Side-chain swaps in a nanobody against an LptE family protein

The target was an LptE family protein from unclassified Flavobacteriales: MKKFLYIPLILILSSCGFYTFSGASINADIKNIKIGYFINEAENFKANLDRDITQKLTDFIIEQTDLSVNSNNYEIEINGKIISYDISPISISSNDFANQNRLSISVNVDFKNYINEKENYNQNFTRYVDYKSDQNLEEIESELTDQILEEICVDIFNKTFVNW

The starting nanobody, numbered sequentially, was: QVQLVETGGGLVQAGGSLRLSCAASGNFLSLYKLGWFRQAPGKQRELVAAIIGESFKIYADSVKGRFTISRDNTKGSVYLQMNSLKPEDTAVYYCAAKEDTEDDEPKTYWGRGTQVTVSS

All structures and binding effects were computed, not measured.

The first step swapped phenylalanine 56 to leucine in CDR2 and threonine 101 to serine in CDR3. Phe56 had packed against the target's Ile30, Thr65, Leu67 and Phe161, and Thr101's backbone had hydrogen-bonded to target Lys118. Owing to these swaps, the predicted complex strengthened greatly, and the variant became the incumbent. Leu56 kept all but Thr65, Ser101 only grazed Lys118, and binder Ile52 reached Phe161. The smaller leucine may have let CDR2 settle better.

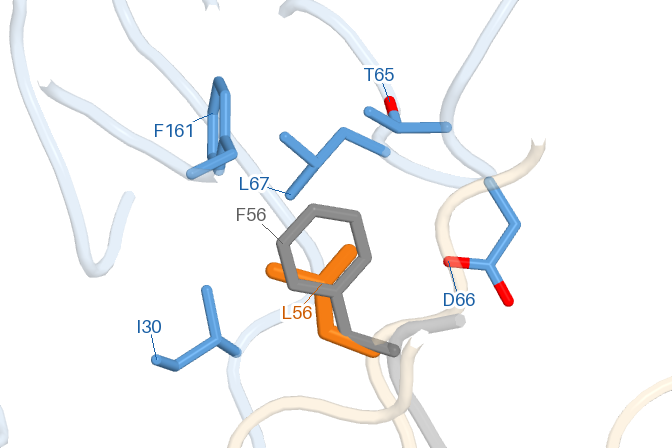
Phenylalanine 56 to leucine (old side chain gray, new orange), with target Ile30, Thr65, Leu67 and Phe161 in blue. These views use one predicted model apiece and draw its polar contacts as dashes; the text follows the consensus of the predictions, so the two can differ.

Next came tyrosine 32 to methionine (CDR1) and tyrosine 59 to phenylalanine (CDR2). Tyr32 had hydrogen-bonded to target Asn113 and contacted Asn116 and Glu119, while Tyr59 shared a backbone bond with target Gln64. Under these swaps, predicted affinity went down. Phe59 kept its bond, but Met32 merely brushed Asn27 and Asn116, suggesting that the tyrosine's ring and hydroxyl mattered.

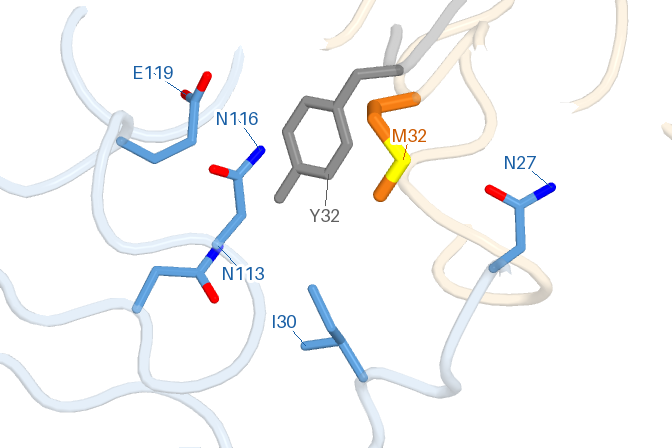
Tyrosine 32 to methionine, near target Asn113, Asn116 and Glu119.

Step three changed serine 30 to histidine (CDR1) and leucine 56 to phenylalanine. Ser30 had no stable contact, whereas Leu56 lay against target Ile30, Leu67 and Phe161. This variant, set against the incumbent, was a much weaker predicted binder. His30 found no partner. Phe56 regained Thr65, but binder Lys57 lost its backbone bonds to target Asp66, perhaps displaced by the ring.

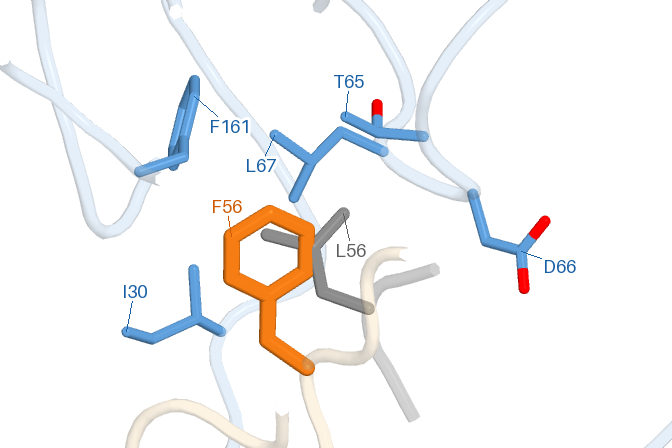
Leucine 56 to phenylalanine, near target Ile30, Asp66, Leu67 and Phe161.

Step four paired leucine 56 to phenylalanine, at the same hydrophobic patch, with glutamate 54 to serine in CDR2. Glu54 had grazed target Ile26 and Asp29. Given this pair, predicted binding dropped sharply. Ser54 hydrogen-bonded to Ala28 and Asp29, but binder Ile52 lost target Phe161, again consistent with crowding by Phe56.

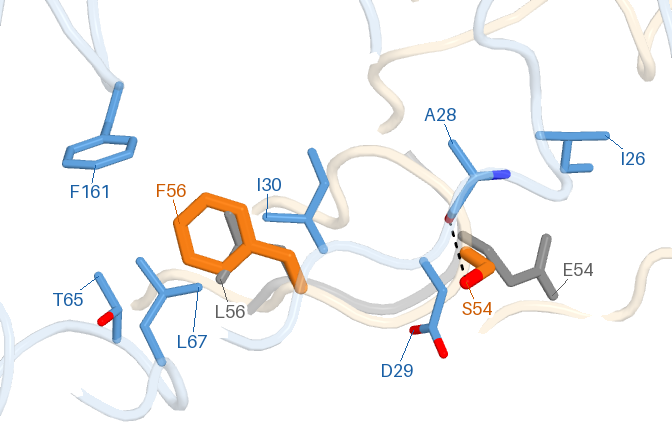
Leucine 56 to phenylalanine and glutamate 54 to serine, near target Ala28, Asp29 and Phe161.

Step five combined leucine 56 to phenylalanine with isoleucine 58 to valine, also in CDR2. Both old residues had touched target Phe161, and Ile58 also met Thr65 and Phe157. For this pair, the model expected binding to fall steeply. No reliable pose emerged to explain it, although Phe56 was again present.

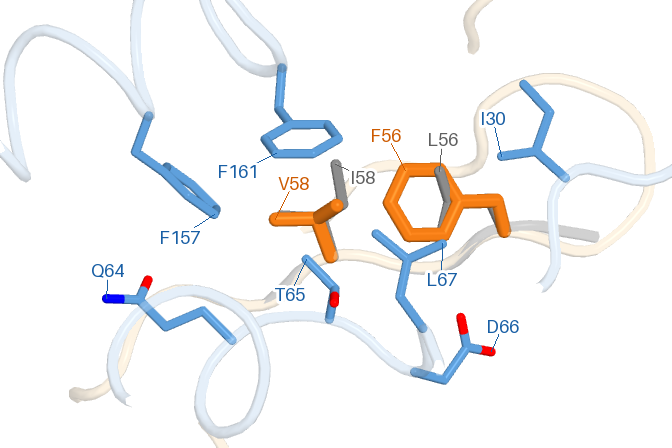
Leucine 56 to phenylalanine and isoleucine 58 to valine, laid onto the incumbent's pose near target Phe157 and Phe161.

Step six swapped isoleucine 58 to tyrosine and lysine 98 to threonine (CDR3), which had rested on the target's Thr65, Phe157 and Phe161 and on its Trp164, respectively. Modeling suggested that the binder lost much affinity. Thr98 scarcely reached Trp164. Tyr58 shifted toward Gln64 and Val162, and backbone bonds from binder Lys57 and Tyr59 broke, suggesting excess bulk.

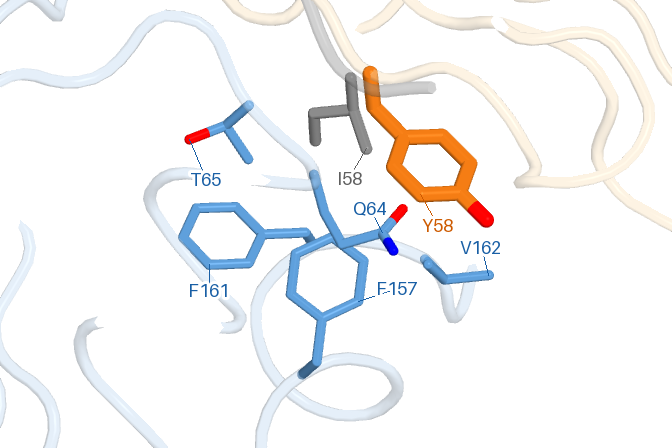
Isoleucine 58 to tyrosine, near target Gln64, Phe157 and Val162.

Step seven tried isoleucine 58 to tryptophan at that site, with threonine 108 to tyrosine in CDR3, where Thr108 had brushed target Trp164. Owing to these swaps, the modeled complex weakened. Tyr108 packed against Trp164, but Trp58 left Thr65 and Phe161, and the flanking backbone bonds to target Asp66 and Gln64 disappeared. A large ring apparently pushed the chains apart.

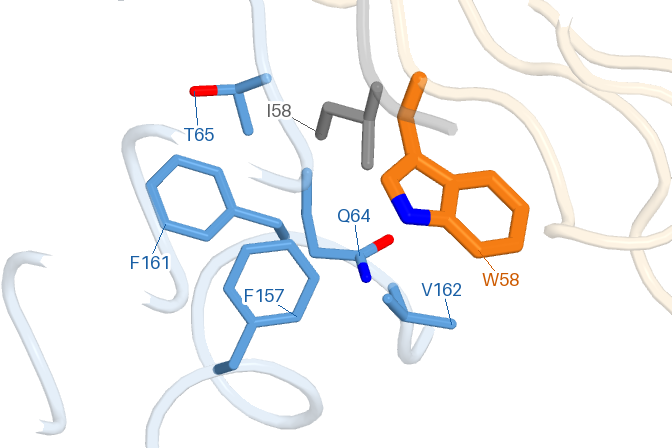
Isoleucine 58 to tryptophan, near target Phe157, Phe161 and Val162.

Step eight changed lysine 33 to methionine and glycine 35 to isoleucine in CDR1. Lys33 had formed a salt bridge with target Glu119 and leaned on Trp164, which Gly35 grazed. Under these swaps, predicted affinity went down steeply. The pose was uncertain, leaving lost charge and added bulk as possible causes.

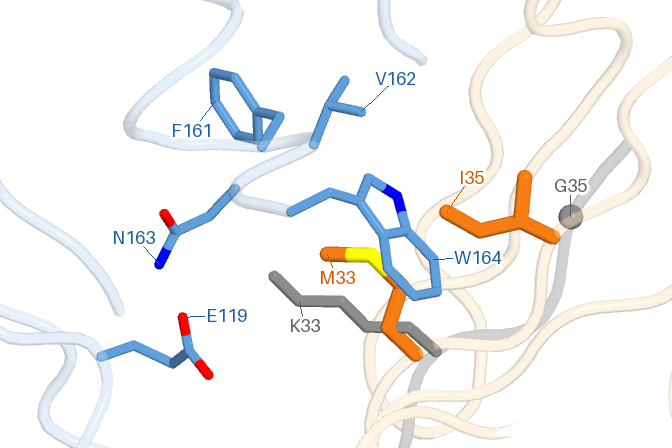
Lysine 33 to methionine and glycine 35 to isoleucine, near target Glu119 and Trp164.

Step nine joined lysine 33 to methionine, at that salt bridge, with isoleucine 52 to threonine in CDR2, where Ile52 had contacted target Phe161. The variant was a far weaker predicted binder than the incumbent. Met33 kept only Trp164, and Thr52 left Phe161. Binder Lys98 took over the bridge to Glu119, apparently without compensating.

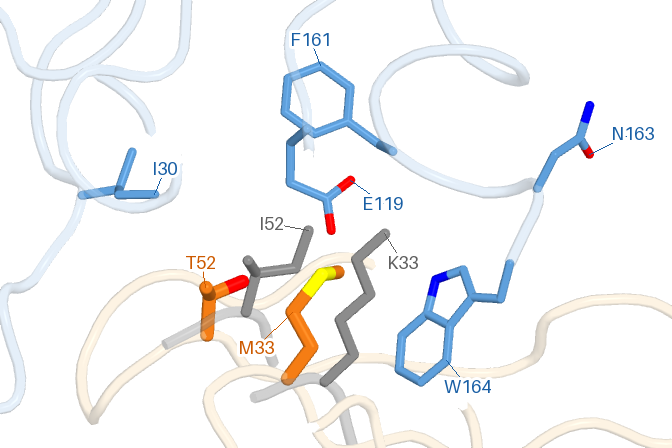
Lysine 33 to methionine and isoleucine 52 to threonine, near target Glu119, Phe161 and Trp164.

Step ten swapped tyrosine 59 to histidine and aspartate 100 to serine (CDR3). Tyr59's backbone had bonded to target Gln64, and Asp100 to target Asn116. Given these swaps, predicted binding rose, and this variant became the incumbent. Ser100 only grazed Asn116, while His59 kept the backbone bond, packed against Gln64 and hydrogen-bonded to the Glu63 backbone. That bond may have helped, as may removing an acid near target Glu119.

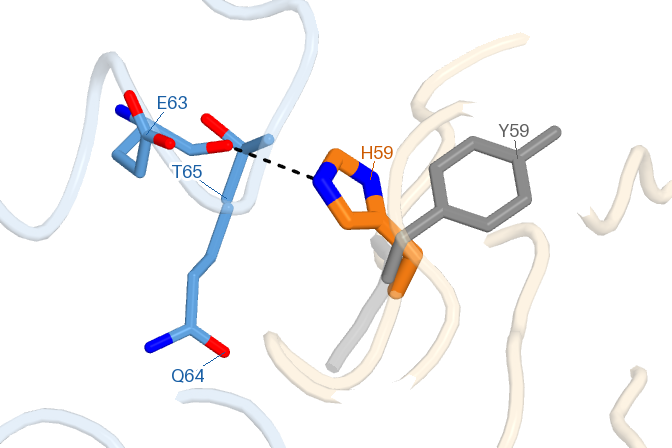
Tyrosine 59 to histidine, near target Glu63 and Gln64.

Step eleven changed glutamate 54 to serine and isoleucine 58 to phenylalanine. Glu54 had contacted target Asn27, Ala28 and Asp29, and Ile58 its usual patch. For this pair, the model expected binding to fall markedly. Ser54 stayed bonded to Ala28, but Phe58 shifted as tyrosine had, and backbone bonds from binder Lys57 and His59 broke, again implicating bulk.

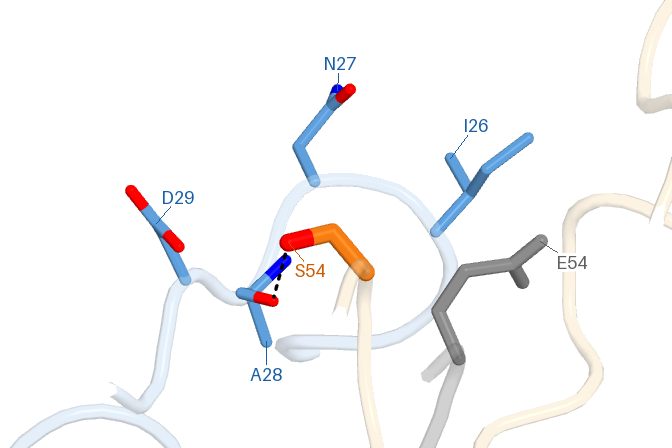
Glutamate 54 to serine, near target Asn27, Ala28 and Asp29.

Step twelve swapped glycine 53 to serine (CDR2) and isoleucine 58 to glutamine. Gly53 had skimmed target Asn27 and Ala28, while Ile58 met Thr65, Phe157 and Phe161. Modeling suggested that the binder lost a great deal of affinity. No dependable pose resulted, though a polar amide would plausibly suit those phenylalanines poorly.

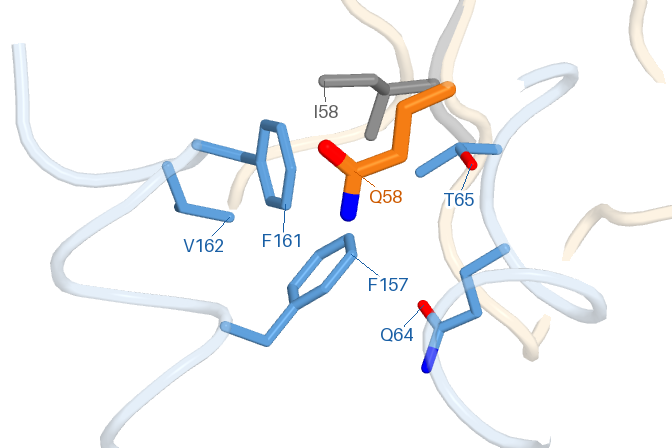
Isoleucine 58 to glutamine, laid onto the incumbent's pose near target Thr65, Phe157 and Phe161.

Step thirteen tried glycine 35 to threonine, beside target Trp164, and glutamate 54 to valine, along target Asn27 to Asp29. Owing to these swaps, the predicted complex weakened. Thr35 packed against Trp164, but binder Ala50 lost that contact, and Val54 kept only Asp29. Crowding or the lost backbone bond to Ala28 could have been responsible.

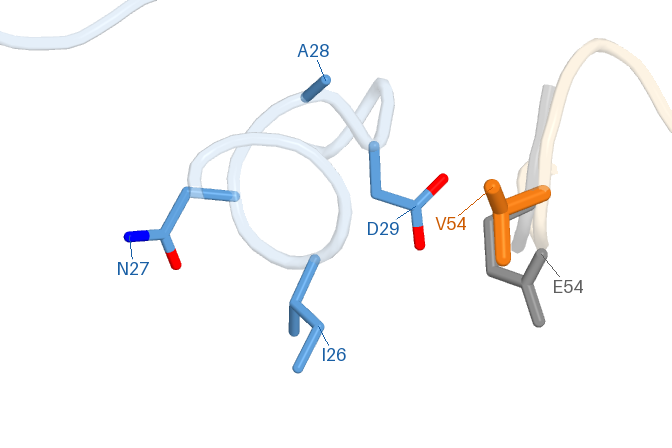
Glutamate 54 to valine, near target Asn27, Ala28 and Asp29.

Step fourteen changed leucine 34 to serine (CDR1) and lysine 98 to tyrosine. Both old residues had touched target Trp164 only lightly. Under these swaps, predicted affinity went down. Ser34 remained marginal, while Tyr98 packed against Trp164 and hydrogen-bonded to target Glu119, which lost its bridge to binder Lys33. The hydroxyl may have competed, or losing the normally buried leucine may have loosened the fold.

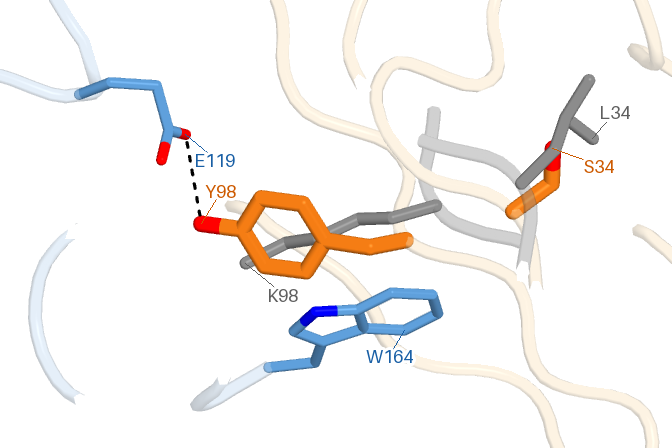
Lysine 98 to tyrosine and leucine 34 to serine, near target Glu119 and Trp164.

Step fifteen swapped isoleucine 58 to valine and lysine 98 to phenylalanine. Ile58 had rested on target Thr65, Phe157 and Phe161, and Lys98 had grazed Trp164. This variant was a stronger predicted binder and replaced the incumbent. Val58 kept all three contacts, which cast further suspicion on Phe56 in step five. Phe98 packed against Trp164, plausibly adding aromatic contact without disturbing the salt bridge.

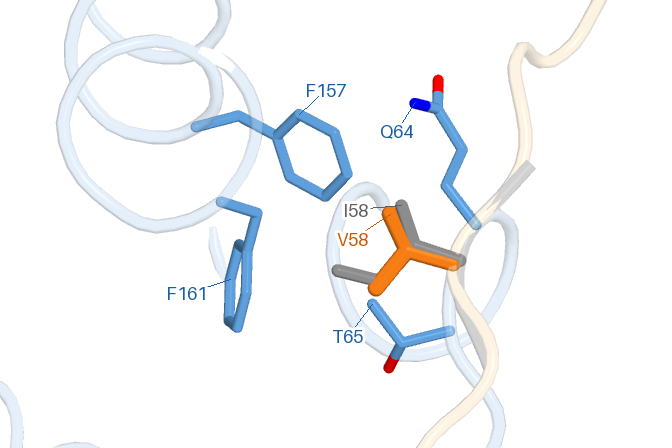
Isoleucine 58 to valine, near target Thr65, Phe157 and Phe161.

Step sixteen changed serine 30 to leucine and tyrosine 32 to arginine. Ser30 had brushed target Ala24 and Ser25, while Tyr32 contacted those, Ala28, Ile30, Asn113, Asn116 and Glu119. Given these swaps, predicted binding dropped sharply. Leu30 had no lasting contact. Arg32 bridged to Glu119 and touched Asn116, but apparently could not replace the ring's broad packing.

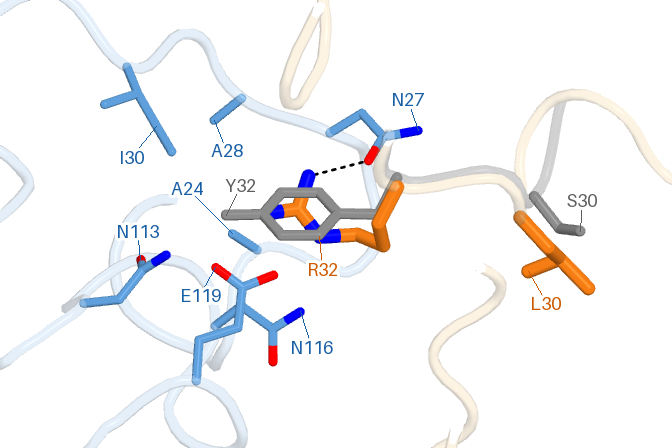
Tyrosine 32 to arginine and serine 30 to leucine, near target Asn113, Asn116 and Glu119.

Step seventeen swapped leucine 31 to methionine (CDR1) and leucine 56 to threonine. Leu31 had shared a backbone bond with target Ile26, and Leu56 had packed against target Ile30 and Leu67. For this pair, the model expected binding to fall steeply. Met31 lost contact, and Thr56 traded packing on Ile30 for a bond to its backbone, probably a poor exchange at a hydrophobic site.

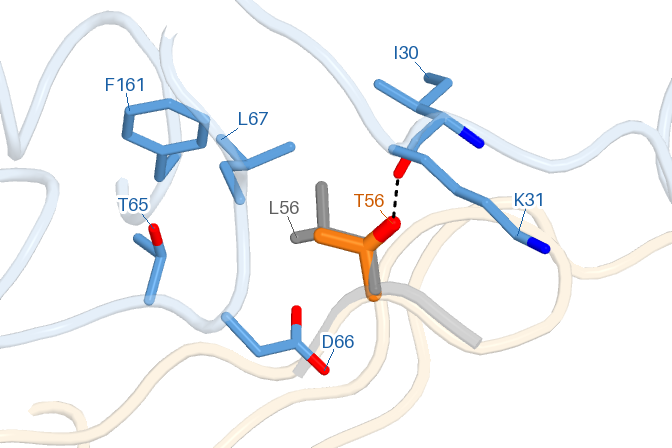
Leucine 56 to threonine, near target Ile30 and Leu67.

The best design came from step fifteen. It carried Leu56, Val58, His59, Phe98, Ser100 and Ser101, and was predicted to bind far better than the start: QVQLVETGGGLVQAGGSLRLSCAASGNFLSLYKLGWFRQAPGKQRELVAAIIGESLKVHADSVKGRFTISRDNTKGSVYLQMNSLKPEDTAVYYCAAFESSEDDEPKTYWGRGTQVTVSS

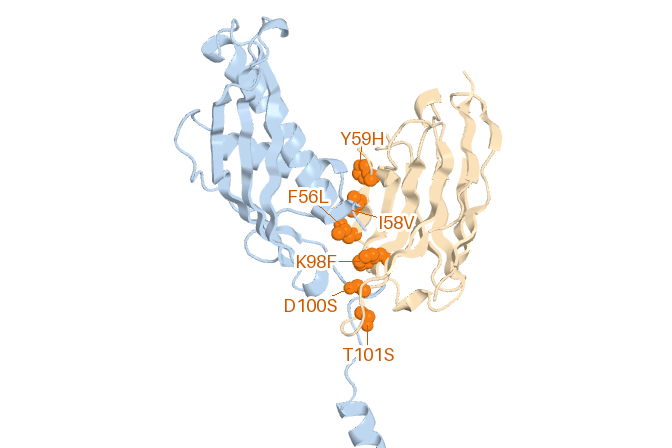
The final complex, with the target pale blue, the binder pale orange and changed side chains as orange spheres.

Because swaps came in pairs, individual preferences remained inferences. The predictions favored aliphatic side chains at binder positions 56 (leucine) and 58 (valine or isoleucine), against the target's Ile30, Leu67, Phe157 and Phe161, with backbone bonds from Lys57 and His59 to target Asp66 and Gln64 intact. They also favored binder Tyr32 bonded to target Asn113, Lys33 paired with target Glu119, and Phe98 against target Trp164. They disfavored designs with aromatic or polar residues at 56 or 58, added bulk at 35, or replacements for Tyr32 or Lys33.